The target is a helix-turn-helix protein with a cro/C1-type domain. Its site is a largely helical surface near the N-terminus, and we approach it with an 85-residue minibinder.

Target sequence: MSSQVRWSDLRDEYVEQAGGEAAFRSEKEQVLAELIGSRLAEIRRQRGLTQQQVADRMGVTKGRISQIERGKISGQDVVARFAVALGGQLHQAIYFDDGNIAAIA

Starting binder: SRLERDYDEVVRVARARFPDGELSESEDRSFRARDPAGNSIEVELRDGKITLRARGKFFLDMTLTLRSSERARKLPRYILYLFDD

The site mixes nonpolar residues, such as W7, L10, Y14, F24, V31 and L35, with charged ones, such as R11, E13, E27, K28 and E42. Every structure and change in binding here comes from a computer model, with nothing measured. Each mutant is built on, and compared with, the best binder so far, our working design.

## Positions 78 and 80

We begin in the binder's second helix, with Y to F at position 78 and L to W at position 80. Predicted affinity is far lower. Originally, Y78 rests on target V31, and L80 on target W7, R11 and Y14. The mutant has no reliable placement, so we cannot tell whether the missing hydroxyl or the added bulk is responsible.

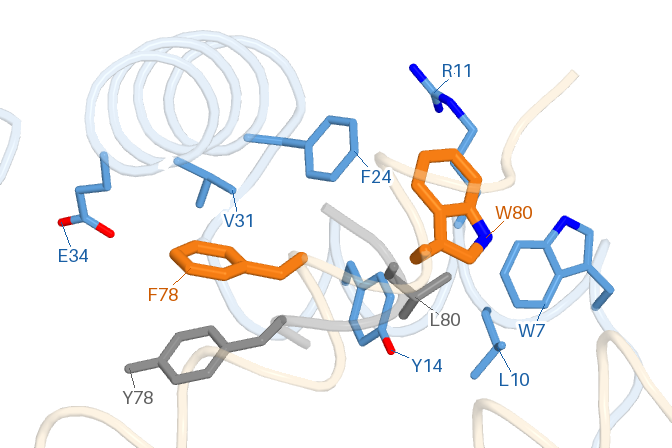
Y to F at 78 and L to W at 80 near target W7, Y14 and V31, with old side chains gray, new ones orange and target residues blue. Throughout, dashed lines are the polar contacts of just the one model drawn; the text follows the consensus of the predictions, so the two can differ.

## Positions 63 and 64

Next, T to R at position 63 and L to Y at position 64, in the fifth strand, are predicted to improve binding. Neither original residue holds a steady contact, nor does Y64. The long, positive R63, however, forms a salt bridge with target E42, and binder V13 gains contact with target Y14. The bridge plausibly helps, though the mutations are not tested separately. This becomes the working design.

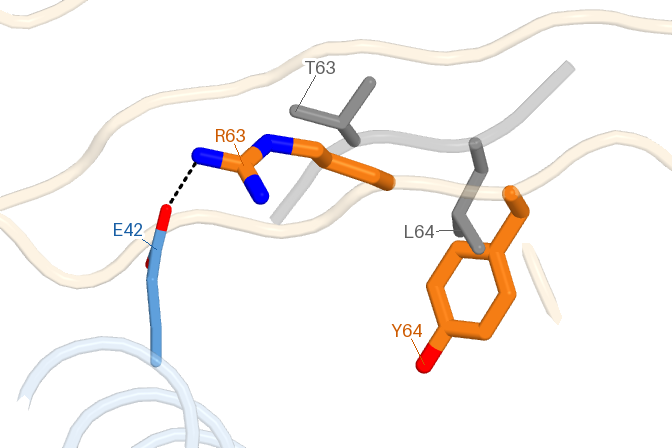
T to R at 63 and L to Y at 64, with target E42.

## Positions 16 and 83

A to E at position 16, with F to V at position 83, is predicted to destabilize the complex greatly. Both original residues touch target W7. V83 still does, while E16, in the first helix, pairs with target R6 and hydrogen-bonds to the W7 backbone. But the binder shifts, losing its first helix's contacts with target E13 and Y14. The new bonds apparently cannot compensate.

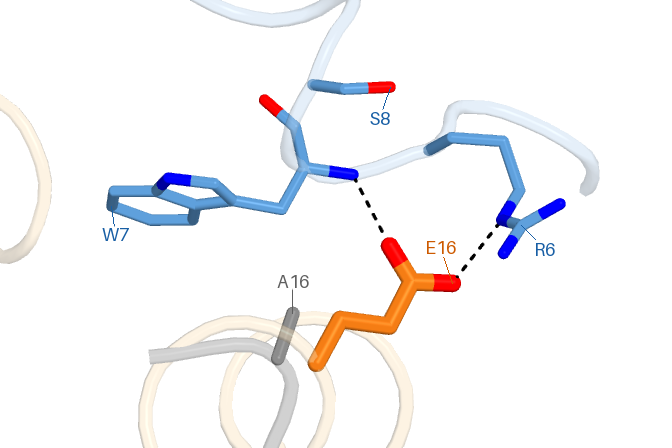
A to E at 16 near target R6 and W7, with the old binder overlaid on the new pose.

## Positions 12 and 80

With R to K at position 12 and L to E at position 80, the binder is much less likely to bind, by the model. R12 pairs with target E13, and L80 sits among target W7, R11, Y14 and F24. No dependable pose emerges for the mutant. Burying a carboxylate among aromatic rings is probably costly.

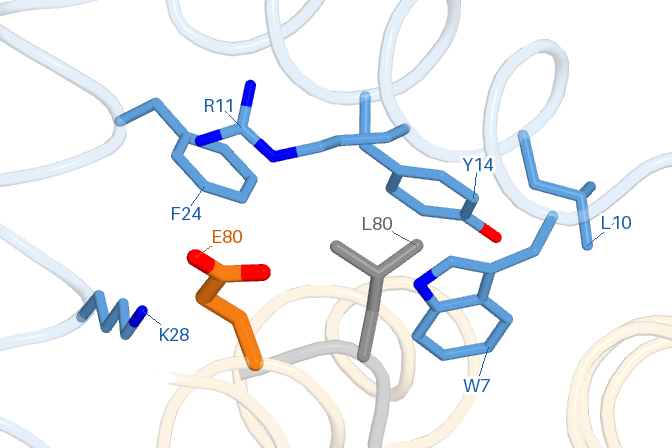
L to E at 80 near target W7, Y14 and F24, with the mutant overlaid on the earlier pose.

## Positions 62 and 77

M to Q at position 62 and R to M at position 77 are predicted to impair binding. Polar Q62 gives up methionine's contact with target L35. M77 spreads across target Y14, F24, E27, K28 and V31, but cannot make arginine's salt bridge with E27, and the binder moves. Broader packing at one position need not improve the whole.

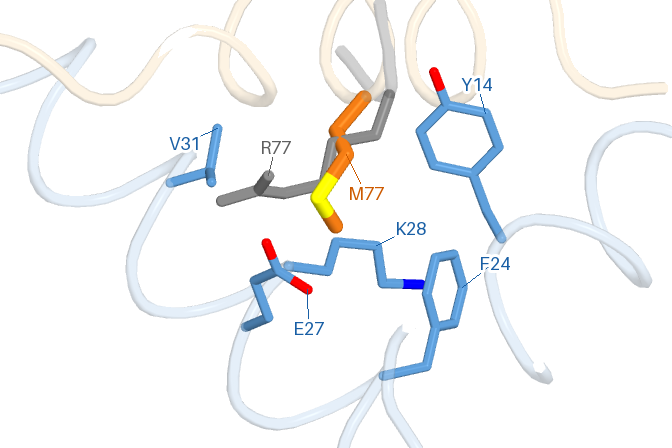
R to M at 77 near target Y14, F24 and E27, with the old binder overlaid on the new pose.

## Positions 13 and 80

Now take V to I at position 13 and L to S at position 80. Predicted affinity falls sharply. V13 nestles against target W7, L10 and Y14, beside the patch that L80 covers. The mutant's placement is uncertain, but small, polar serine would likely leave that patch unfilled.

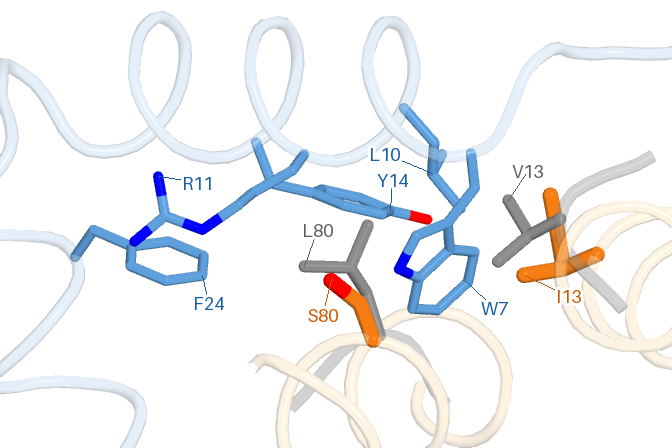
V to I at 13 and L to S at 80, near target W7, L10 and Y14.

## Positions 76 and 84

P to F at position 76 and D to W at position 84 make binding far less likely, by the model. P76 touches target Y14, while D84, in the terminal loop, forms salt bridges with target R11 and K28. The model cannot settle on a pose. Lost charge pairing or crowding by the new rings could explain this.

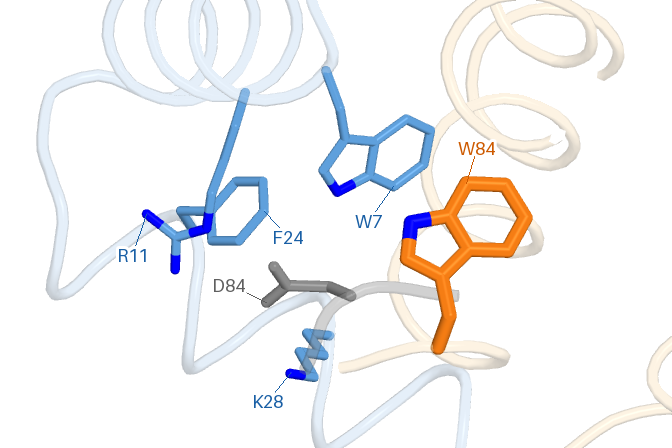
D to W at 84 near target R11 and K28, with the mutant overlaid on the earlier pose.

## Positions 16 and 17

Back in the first helix, A to N at position 16 and R to S at position 17 are predicted to impair binding severely. Both original residues lie against target W7. N16 meets target V5 instead, S17 only grazes W7, and binder V13 loses W7 too. Uncovering that ring probably hurts.

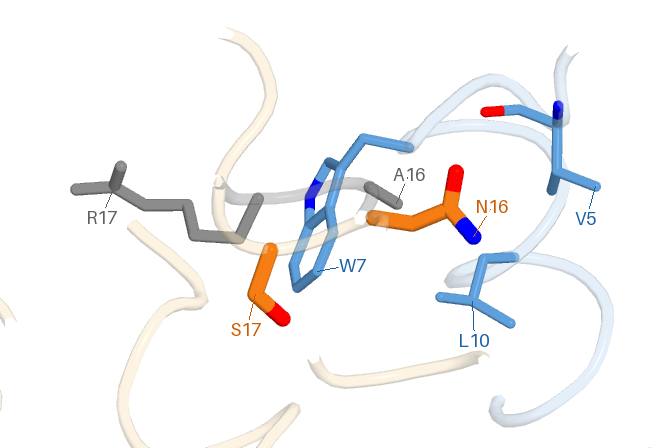
A to N at 16 and R to S at 17, near target V5 and W7.

## Positions 16 and 17 again

This mutant combines A to N at position 16 with R to Y at position 17. Again, predicted affinity is much lower. Where A16 and R17 cover target W7, we now have no trustworthy structure. The shared asparagine, which suits helices poorly, is a suspect, but both mutants also remove the arginine.

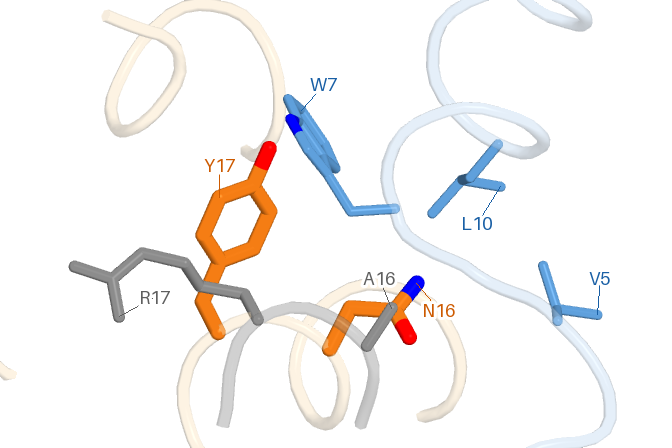
A to N at 16 and R to Y at 17, near target V5 and W7.

## Positions 79 and 84

I to Q at position 79 and D to L at position 84 are predicted to destabilize the complex considerably. I79 only brushes target W7, whereas D84 pairs with target R11 and K28. The mutant finds no convincing pose. Both replacements of D84 remove its charge, suggesting that an acid belongs here, though neither is tested alone.

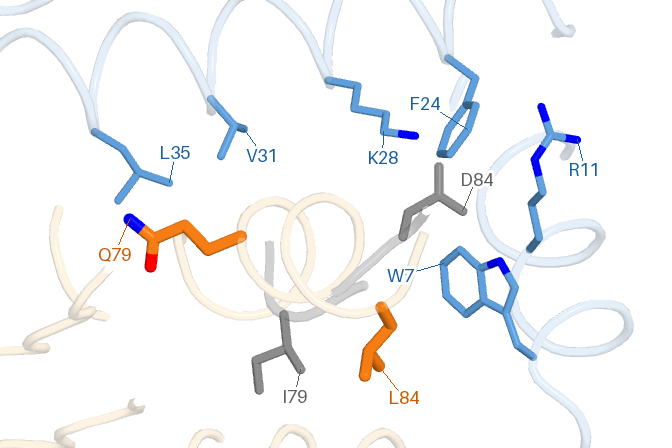
I to Q at 79 and D to L at 84, near target W7, R11 and K28.

## Positions 12 and 83

For R to K at position 12 with F to M at position 83, predicted affinity is lower. K12 keeps its charge, yet touches target V5 instead of pairing with target E13. M83 retains phenylalanine's contact with target W7. Meanwhile, binder K57 approaches the like-charged target K28. Arginine's reach and phenylalanine's flat ring may both matter.

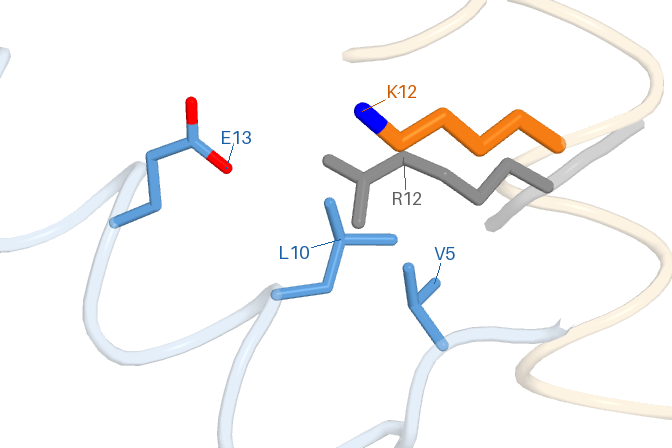
R to K at 12, near target V5, L10 and E13.

## Positions 78 and 81

Y to F at position 78 and Y to R at position 81 leave the binder far less likely to bind, by the model. Y81 lies across target F24, E27, K28 and V31, hydrogen-bonding to E27. In the shifted mutant, R81 pairs with target E29, and F78 moves from target V31 to L32 and L35. The tyrosines may help hold this helix in register.

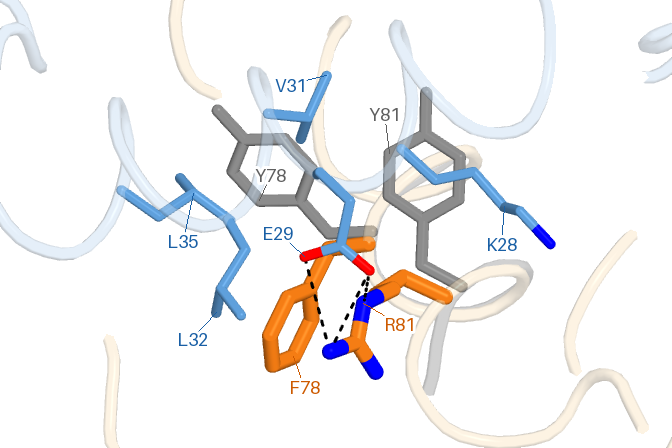
Y to F at 78 and Y to R at 81 near target E29 and L32, with the old binder overlaid on the new pose.

## Positions 9 and 80

E to S at position 9 and L to W at position 80 are predicted to stabilize the complex. S9 drops glutamate's hydrogen bond to target Y14. W80 keeps leucine's partners and adds target L10, plausibly filling the patch better. Binder R77 gains target Q17 and A18, although binder D84 loses target R11.

We carry both mutations forward. Tryptophan can evidently fit, so the first mutant's poor prediction may reflect F78 or its different background.

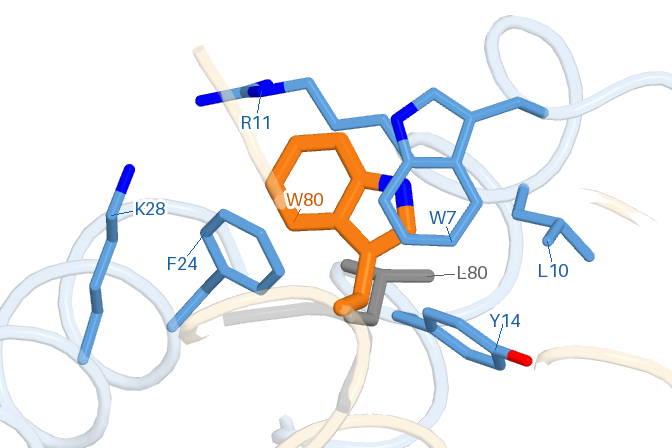
L to W at 80, among target W7, L10, R11, Y14 and F24.

## Positions 64 and 80

Y to L at position 64 and W to I at position 80 lower the predicted affinity. Neither residue at 64 makes a steady contact. I80 loses tryptophan's contact with target R11, and binder D84 regains its bridge there, but binder R77 leaves target Q17 and A18. This fits a preference for the larger ring at 80.

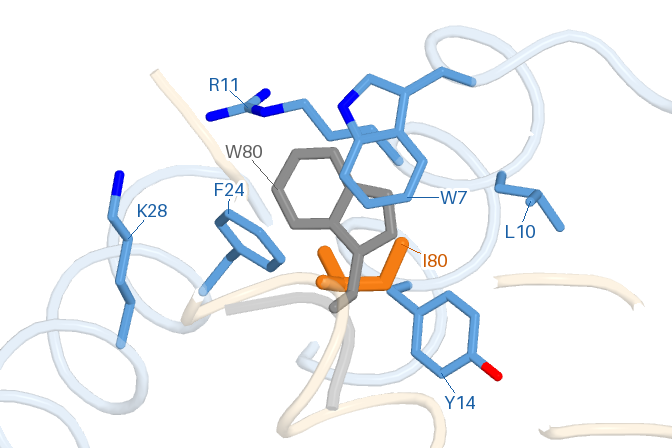
W to I at 80, among target W7, L10, R11, Y14 and F24.

## Positions 58 and 76

F to S at position 58, with P to R at position 76, is predicted to impair binding greatly. Loop residue F58 leans on target Y95, a contact serine loses. R76 scarcely reaches target Y14, where proline sits snugly. The binder shifts, and its V13 leaves target W7 and Y14. Compact proline may be what seats the helix here.

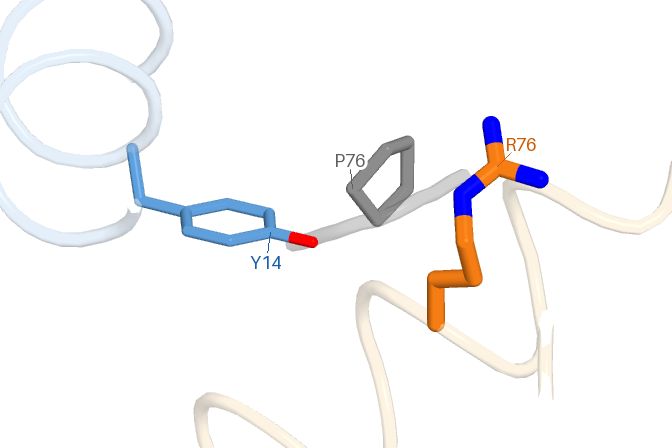
P to R at 76, beside target Y14.

## Positions 55 and 78

With R to I at position 55 and Y to F at position 78, predicted affinity drops steeply. R55, in the fourth strand, has no steady target contact, while Y78 touches target E27 and V31. The mutant cannot be placed reliably. Every mutant containing F78 fares poorly, hinting that the hydroxyl matters, although the contacts do not show why.

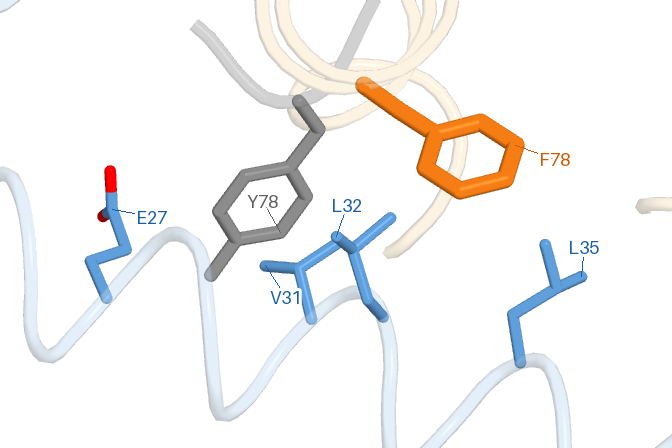
Y to F at 78, near target E27 and V31.

## Positions 13 and 58

V to S at position 13 and F to V at position 58 leave predicted affinity essentially unchanged. S13 trades packing on target W7, L10 and Y14 for a hydrogen bond to Y14, and V58 still touches target Y95. Partners seem to be retained well enough, but without a gain the working design stays.

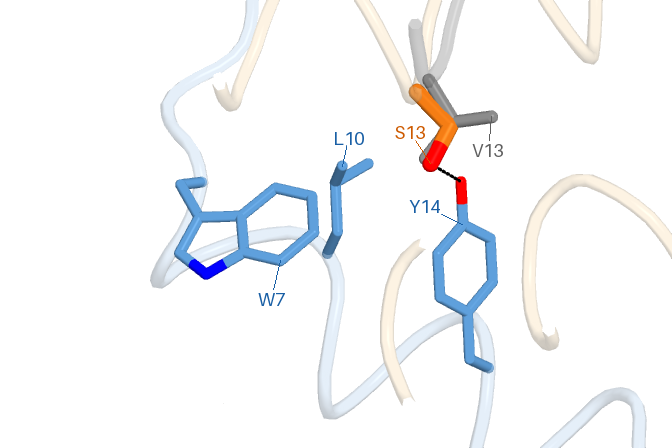
V to S at 13, near target W7, L10 and Y14.

## What this target wants

The best design carries S9, R63, Y64 and W80, and its predicted affinity is far higher than the starting binder's, with a confidently modelled interface.

Final binder: SRLERDYDSVVRVARARFPDGELSESEDRSFRARDPAGNSIEVELRDGKITLRARGKFFLDMRYTLRSSERARKLPRYIWYLFDD

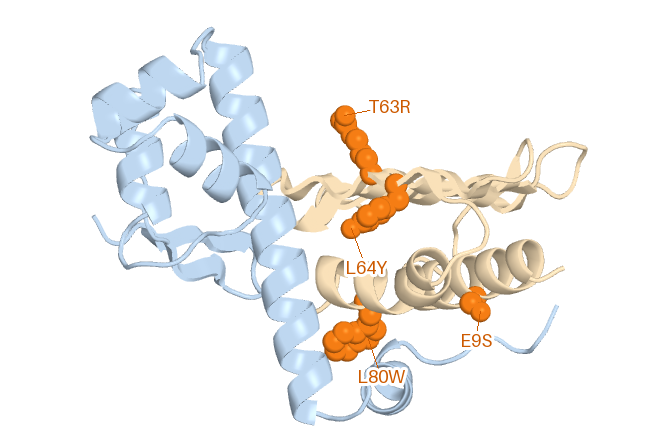
The final complex, with the target pale blue, the binder pale orange and the changed side chains as orange spheres.

The predictions favor an interface carried by the binder's two helices, though paired mutations leave individual contributions uncertain. Position 80 suits a large nonpolar side chain, preferably tryptophan, against target W7, L10, R11, Y14 and F24. Nearby, keep proline at 76, tyrosines at 78 and 81, and A16, R17 and F83 around target W7. Binder L60 and M62 supply nonpolar cover for target L35, while positions 13 and 58 tolerate some smaller residues.

The favored charges are binder R12 for target E13, binder R77 for target E27, and binder D84 for target K28. The bridge from binder R63 to target E42 does not persist in the final model.

Avoid small polar or acidic residues at 80, bulky ones at 76, and uncharged ones at 84. Be wary, too, of new salt bridges that come with a displaced binder: the predictions favor keeping both helices seated around the target's aromatic patch.